Minibinder variants against a Flavobacteriales chalcone isomerase

The site on chalcone isomerase from Flavobacteriales posed a problem of mixed chemistry. Two loop phenylalanines, a methionine and a leucine lay among charged side chains and polar backbone groups. Covering nonpolar surface generally favors association, but any polar group covered with it gives up water and needs another partner.

Target sequence: MKTLFLTIAIVLVSFQFQAQTITVSDREIPTEMTINEKEVKLNGTGIREKFFMDLYVGGLYLTNKSKDAQAIIKANEPMGIKIHIVSKLISSKKMIDAVEEGFENSTDGNQEQYREKINTFISFFKDEINKEDVFDIAYHPETGTTVYKNKSKKGSIKGLDFKKALFGIWLSDNPADDDLKEGMLNL

The starting binder had 66 residues and three helices: NLDQEEIRDIYENVLARKARAEKEPKSGERDEAIRRLSRFAAVNKALLEGGINMPDDDFERVLKAV

In silico complex, binder last:
Amino acid sequence: MKTLFLTIAIVLVSFQFQAQTITVSDREIPTEMTINEKEVKLNGTGIREKFFMDLYVGGLYLTNKSKDAQAIIKANEPMGIKIHIVSKLISSKKMIDAVEEGFENSTDGNQEQYREKINTFISFFKDEINKEDVFDIAYHPETGTTVYKNKSKKGSIKGLDFKKALFGIWLSDNPADDDLKEGMLNL
Amino acid sequence: NLDQEEIRDIYENVLARKARAEKEPKSGERDEAIRRLSRFAAVNKALLEGGINMPDDDFERVLKAV
């Protein structure tokens, strides 16, 4: 009787301490992210897809849930984007090329004003990218944009204007992928 | 060009997508997607069994044919 009660208590406690996740493209995506000691909540997820293939799962994390892309881009508050690679077709070169194209589209061709910051951001993706790699792009007003690869910090870039251009890659009127934007906004 | 490792990744990705689609409520759109995924999986499986790589431009033509 005591042994069975202890086993039930351990199971219940374990249930309470597990991070909540949702399943997207057969992967567990956390419902929360911590940014400089602030907790942000999963707002929505989408899949970057090309030609019947899932390339990565994208998640948007916000202080308060929102469907307003422009307000999210402009906001100076903690928020993040998670990129979970689900295909071997994503390489360092392809990711860098996509980021360059993304900044061009997000800024309507005015990305050169951010060239030094873009080059720094791109440098965070220079190492080999493998299937199941996870990138976290975490914005905080005090620390700027910090990129993690598999929870290892790659670096930080200050500036709200850069953050607006960066988040615009996914959320602007010229997004990388319309379905991914809709998923991240929970539309 | 797509090499054998990339074709294997495509094959496995397509099979996973097919399996997820099969769990959805039946509809004409769902059934058509499953048929297209099945045909595309078969093409990639044949390339793997034959040791045949695929140029990128042939890849897009195959996608349109399925």

All structures and binding outcomes were predictions from a computed model of the interface, and none was measured. Each step was compared with the baseline, the best design up to that point.

Step 1. Leucine was put in place of Phe59, a residue of the binder's third helix that lay against target Phe51 and Met53. The variant was predicted to bind about equally well, and the baseline was retained. Leu59 reached only Phe51, and binder Arg17 stopped packing against target Asp54. In this setting the aromatic ring apparently offered no net advantage.

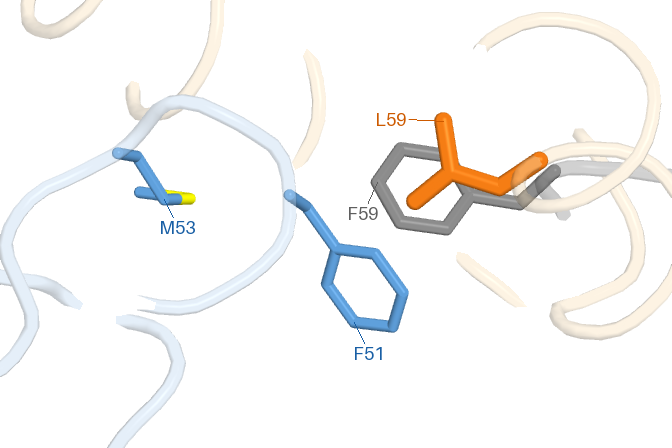
Leucine (orange) in place of binder Phe59 (gray), with target Phe51 and Met53 (blue). Throughout, dashed lines are the polar contacts of just the one model drawn; the description keeps to bonds found in a majority of the models.

Step 2. The binder received lysine in place of Arg20 and glutamate in place of Leu63. Arg20, on the first helix, had formed salt bridges with target Asp26 and Asp54, while Leu63, on the third, had touched target Phe51 and Phe52. The variant gained greatly in predicted affinity and became the baseline. Lys20 had no lasting partner, whereas Glu63 kept both ring contacts and added a hydrogen bond to the Phe51 backbone. Binder Leu2, Ile10 and Phe40 also came against Phe51, although binder Asp9 lost its contacts with target Ser87 and the Lys88 backbone. The new hydrogen bond may have seated the target loop better, but this step alone could not separate the two mutations.

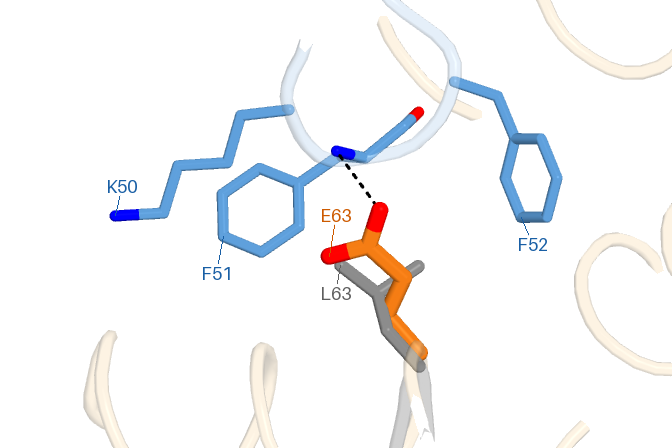
Glutamate in place of binder Leu63, with the old binder overlaid on the new pose, beside target Lys50, Phe51 and Phe52.

Step 3. Aspartate was tried in place of Arg36, which extended from the binder's second helix to rest on target Phe52. The prediction was a large setback, and the mutation was dropped. The complex could not be modelled reliably, so no new contacts were assigned. Arginine can lay its long side chain along an aromatic ring, and aspartate probably lacked the reach, the suitable charge or both.

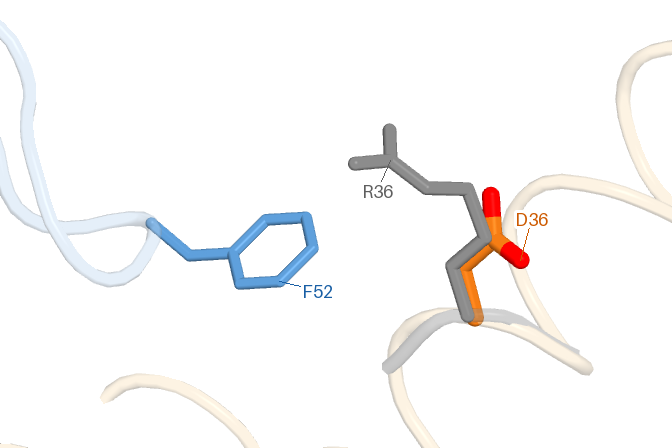
Aspartate in place of binder Arg36, with target Phe52.

Step 4. Aspartate was introduced in place of Glu6, a first-helix residue that touched target Leu89 and Lys94 and formed a salt bridge with the lysine. The variant was expected to bind about as well as the baseline, which stayed unchanged. The shorter Asp6 touched only Leu89. The salt bridge therefore seemed to contribute little, as is common for ion pairs exposed to water.

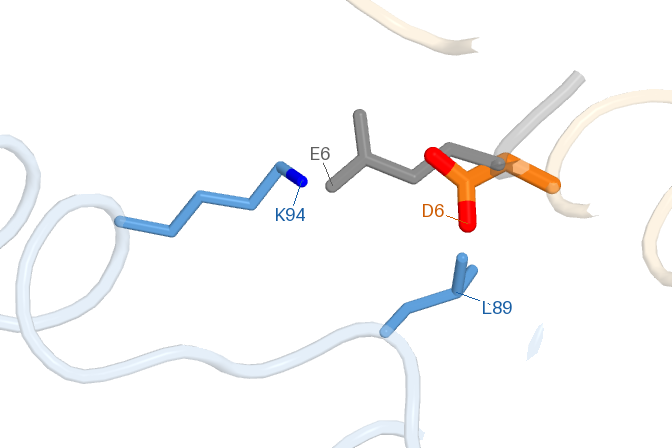
Aspartate in place of binder Glu6, with target Leu89 and Lys94.

Step 5. Tryptophan in place of Glu6 was combined with methionine in place of Leu37. Glu6 had contacted target Leu89 and Lys94, and Leu37, on the second helix, had lain against target Phe52. The variant lost much of its predicted affinity and was discarded. No dependable bound arrangement emerged. The bulky indole may have crowded the interface, or the flexible methionine may have supported Phe52 poorly, but neither mutation was isolated.

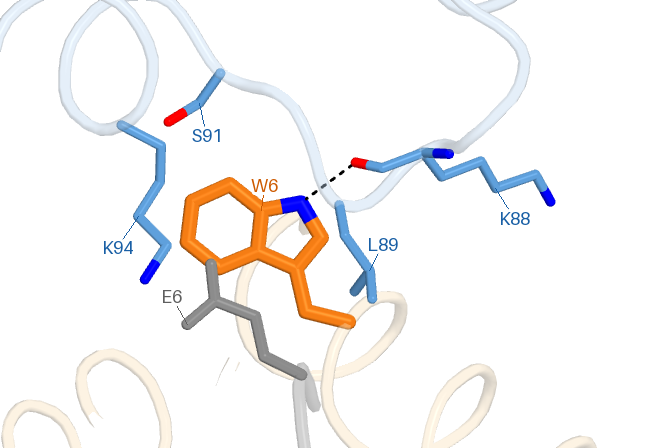
Tryptophan in place of binder Glu6, with target Lys88, Leu89, Ser91 and Lys94.

Step 6. Leucine in place of Phe59 was tested again, now in a baseline where Phe59 touched only target Phe51. The computed outcome was an improvement, and the mutation was carried forward. Leu59 kept that contact, and binder Glu63 gained a hydrogen bond to the backbone of target Phe52. Binder Glu60 also no longer sat near the like charge of target Glu101. The smaller side chain plausibly let Glu63 settle against the loop, a benefit unavailable in step 1, when position 63 held leucine.

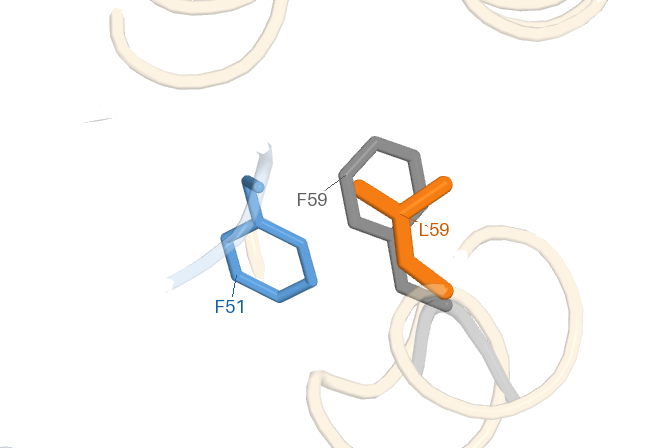
Leucine in place of binder Phe59, with target Phe51.

Step 7. The binder was given tryptophan in place of Leu59, which had rested on target Phe51. This variant was predicted to bind far worse, so leucine stayed. Trp59 still touched Phe51, but binder Leu2 lost its contact with that residue, while binder Asn13 gained a hydrogen bond to the backbone of target Phe52. The large indole probably disturbed the fit around Phe51 by more than the new bond could repay.

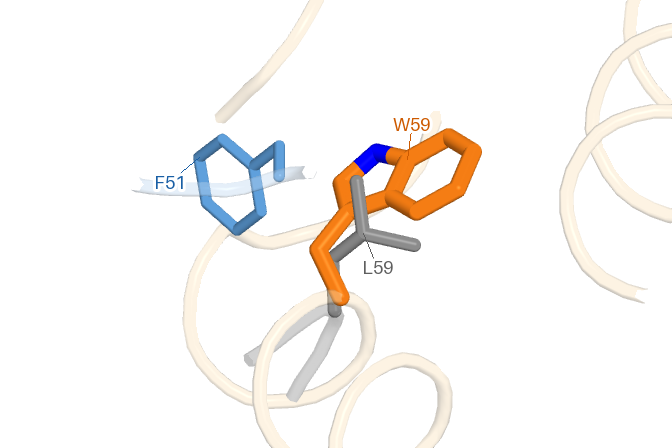
Tryptophan in place of binder Leu59, with target Phe51.

Step 8. Threonine was put in place of Glu63, which both packed against target Phe51 and Phe52 and hydrogen-bonded to their backbone. The variant lost heavily in modelled affinity and was not kept. Thr63 made no persistent contact with the target, and binder Val66 came away from Phe52. Although threonine can form hydrogen bonds, it was presumably too short to reach the loop.

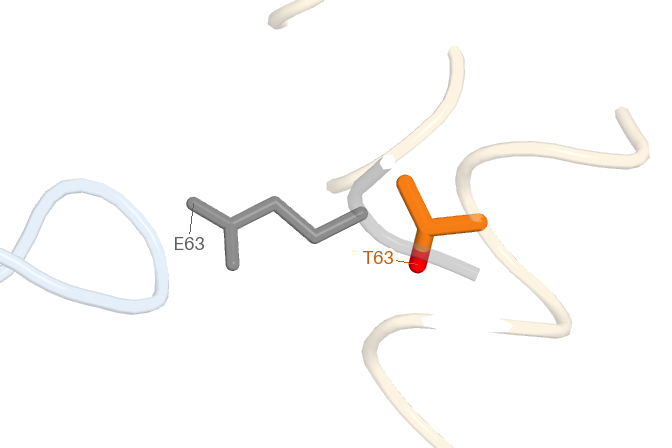
Threonine in place of binder Glu63, with the old binder overlaid on the new pose.

Step 9. Tyrosine was introduced in place of Asp9, a first-helix residue that formed a salt bridge with target Lys88. The prediction was an improvement, and the variant became the baseline. Tyr9 lay against target Met53, Lys88 and Leu89 and hydrogen-bonded to the Lys88 backbone. Covering this largely nonpolar patch while supplying a polar partner apparently outweighed the loss of the original salt bridge and of another between binder Arg17 and target Asp54.

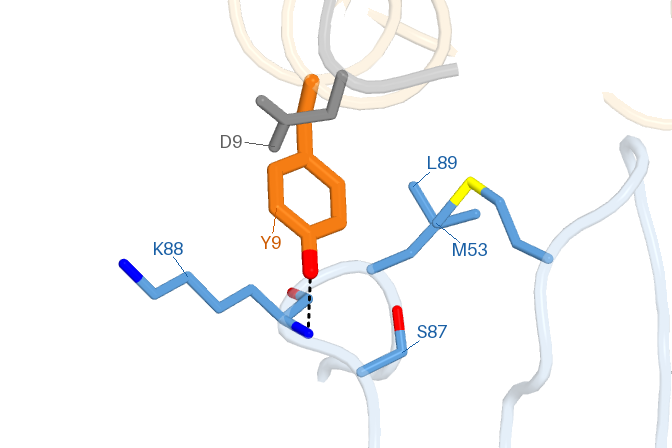
Tyrosine in place of binder Asp9, with target Met53, Ser87, Lys88 and Leu89.

Step 10. Leucine, the starting residue, was put back in place of Glu63, which contacted target Phe51 and Phe52 and bonded to their backbone. The variant was computed to bind far worse, and glutamate was retained. Leu63 touched both phenylalanines but could not form the hydrogen bonds, and binder Val66 again lost Phe52. This single mutation supported a major role for Glu63 in step 2. Together with step 8, it suggested that the position needed both reach and a hydrogen-bond acceptor.

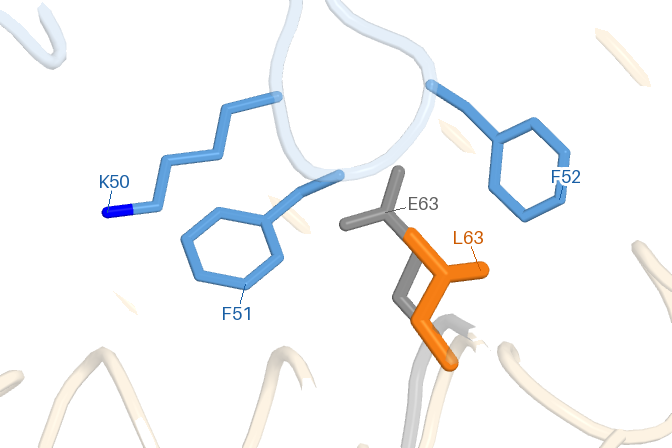
Leucine in place of binder Glu63, with target Lys50, Phe51 and Phe52.

Step 11. Lysine was tried in place of Arg36, which lay along target Phe52. The variant roughly kept its predicted affinity and did not displace the baseline. Lys36 made the same contact. Set beside the aspartate of step 3, this suggested that either long, positive side chain would serve, although length and charge were not tested separately.

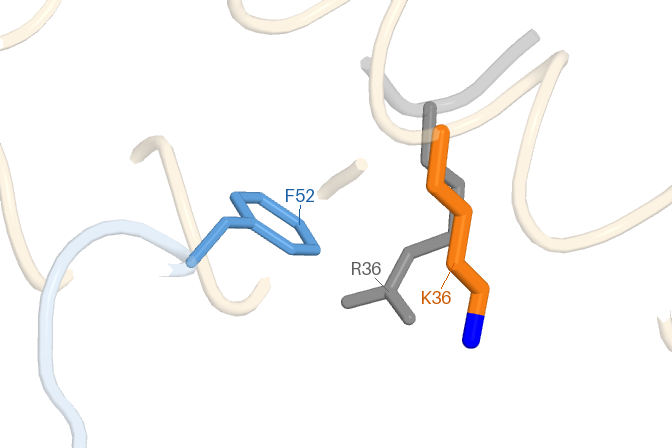
Lysine in place of binder Arg36, with target Phe52.

Step 12. The second helix received valine in place of Phe40, whose ring touched both target Phe51 and Phe52. The modelled result was a large setback, and Phe40 was kept. The binder could not be placed on the target with confidence. The small, branched valine probably could not span the two rings, and it may also have weakened the helix.

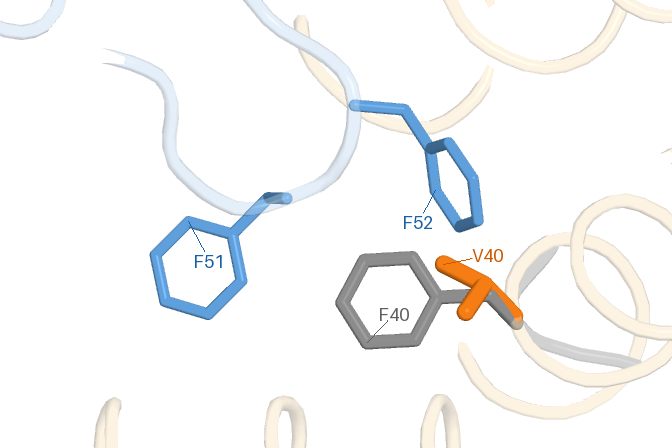
Valine in place of binder Phe40, with target Phe51 and Phe52.

Step 13. Tyrosine was put in place of Asn13, a first-helix neighbor of target Met53. The variant was predicted to bind about equally well and was not adopted. Tyr13 likewise touched only Met53. Unlike the tyrosine at position 9, this ring found no additional partners, which may explain why its extra surface brought no clear benefit.

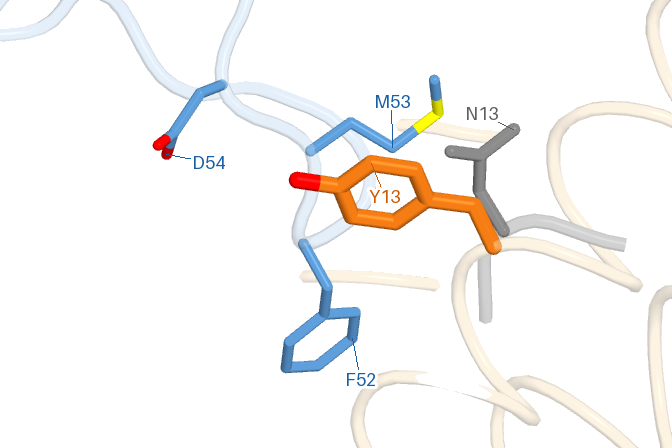
Tyrosine in place of binder Asn13, with target Phe52, Met53 and Asp54.

Step 14. Isoleucine was tested in place of Leu59, which sat against target Phe51. The variant lost predicted affinity, though less severely than with tryptophan, and leucine remained. Ile59 also touched Phe51, so the contacts did not explain the difference. Branching nearer the backbone may have suited the helix or the available space less well.

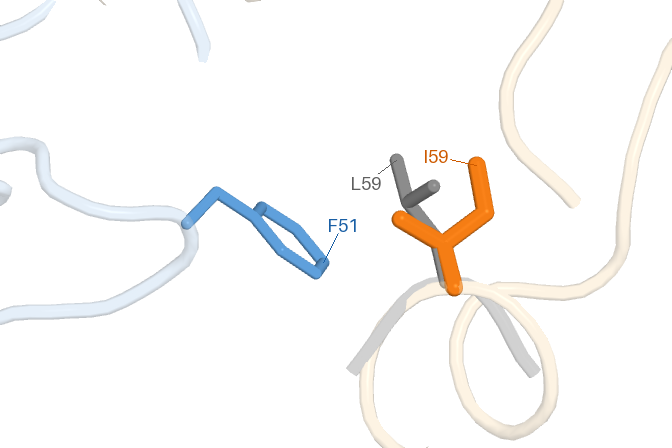
Isoleucine in place of binder Leu59, with target Phe51.

Step 15. The first helix received tryptophan in place of Tyr9 and glycine in place of Arg17. Tyr9 had covered target Met53, Lys88 and Leu89 and bonded to the Lys88 backbone. Arg17 had formed a salt bridge with target Glu49, touched target Phe52 and bonded to its backbone. The prediction was a large setback, and neither mutation was kept. The modelled complex was too uncertain to assign contacts. Glycine removed the arginine side chain and may have loosened the helix, while tryptophan may have fitted poorly, but their shares of the loss were unknown.

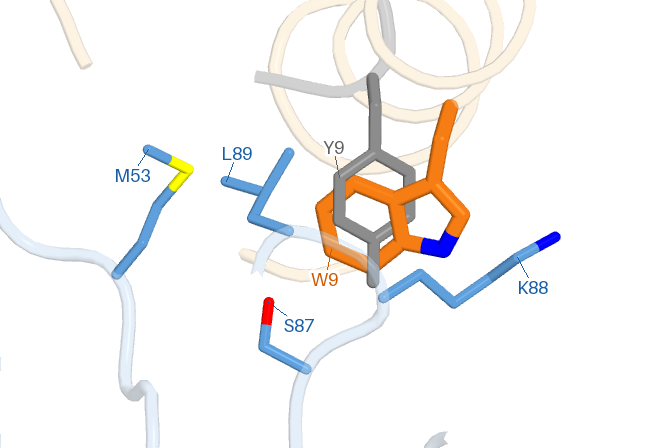
Tryptophan in place of binder Tyr9, with target Met53, Ser87, Lys88 and Leu89.

Step 16. Arginine was introduced in place of Glu60, a third-helix residue that lay against target Lys50 and formed a salt bridge with it. The variant was expected to bind about equally well, leaving the baseline in place. Arg60 still touched Lys50 and sat near the like charge of target Arg48. New salt bridges, from binder Asp56 to target Lys50 and from binder Arg17 to target Asp54, may have offset the charge reversal.

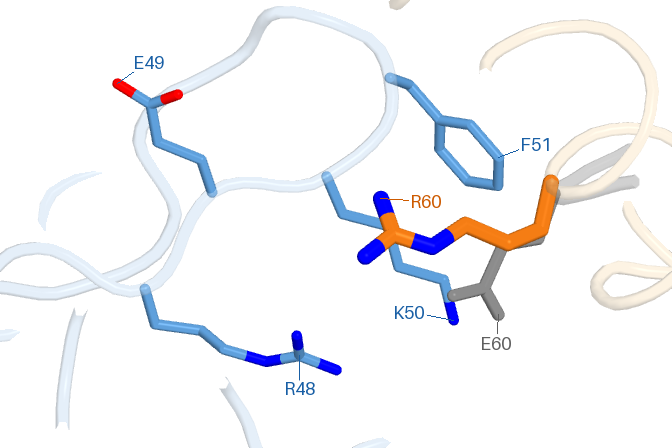
Arginine in place of binder Glu60, with target Arg48, Glu49, Lys50 and Phe51.

The best design overall was the variant from step 9: NLDQEEIRYIYENVLARKAKAEKEPKSGERDEAIRRLSRFAAVNKALLEGGINMPDDDLERVEKAV

It carried tyrosine in place of Asp9, lysine in place of Arg20, leucine in place of Phe59 and glutamate in place of Leu63. Its interface was modelled with confidence, and it was predicted to bind far better than the starting design.

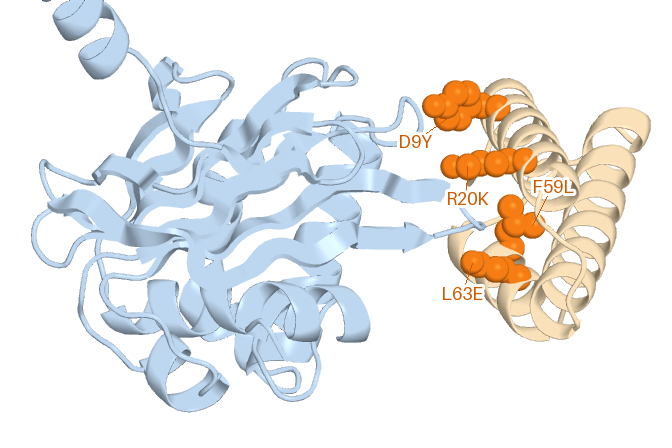
The whole final complex, with the target in pale blue, the binder in pale orange and the side chains that differ from the start as orange spheres.

The predictions favored a binder that enclosed target Phe51 and Phe52 while hydrogen-bonding to their backbone. Glutamate at binder position 63 supplied both kinds of contact. Around it, the preferred side chains were an aromatic ring at 40, a long positive residue at 36 and, with Glu63 present, leucine at 59. Tyrosine at 9 extended the interface over target Met53, Lys88 and Leu89. Binder Arg17 and Leu37 also lined Phe52 and seemed prudent to keep, although each was changed only alongside another mutation. Positions 6, 13 and 60 tolerated the single mutations tried, and individual salt bridges appeared to matter less than fit around the loop. The predictions argued against threonine or leucine at 63, valine at 40, aspartate at 36, and tryptophan or isoleucine at 59.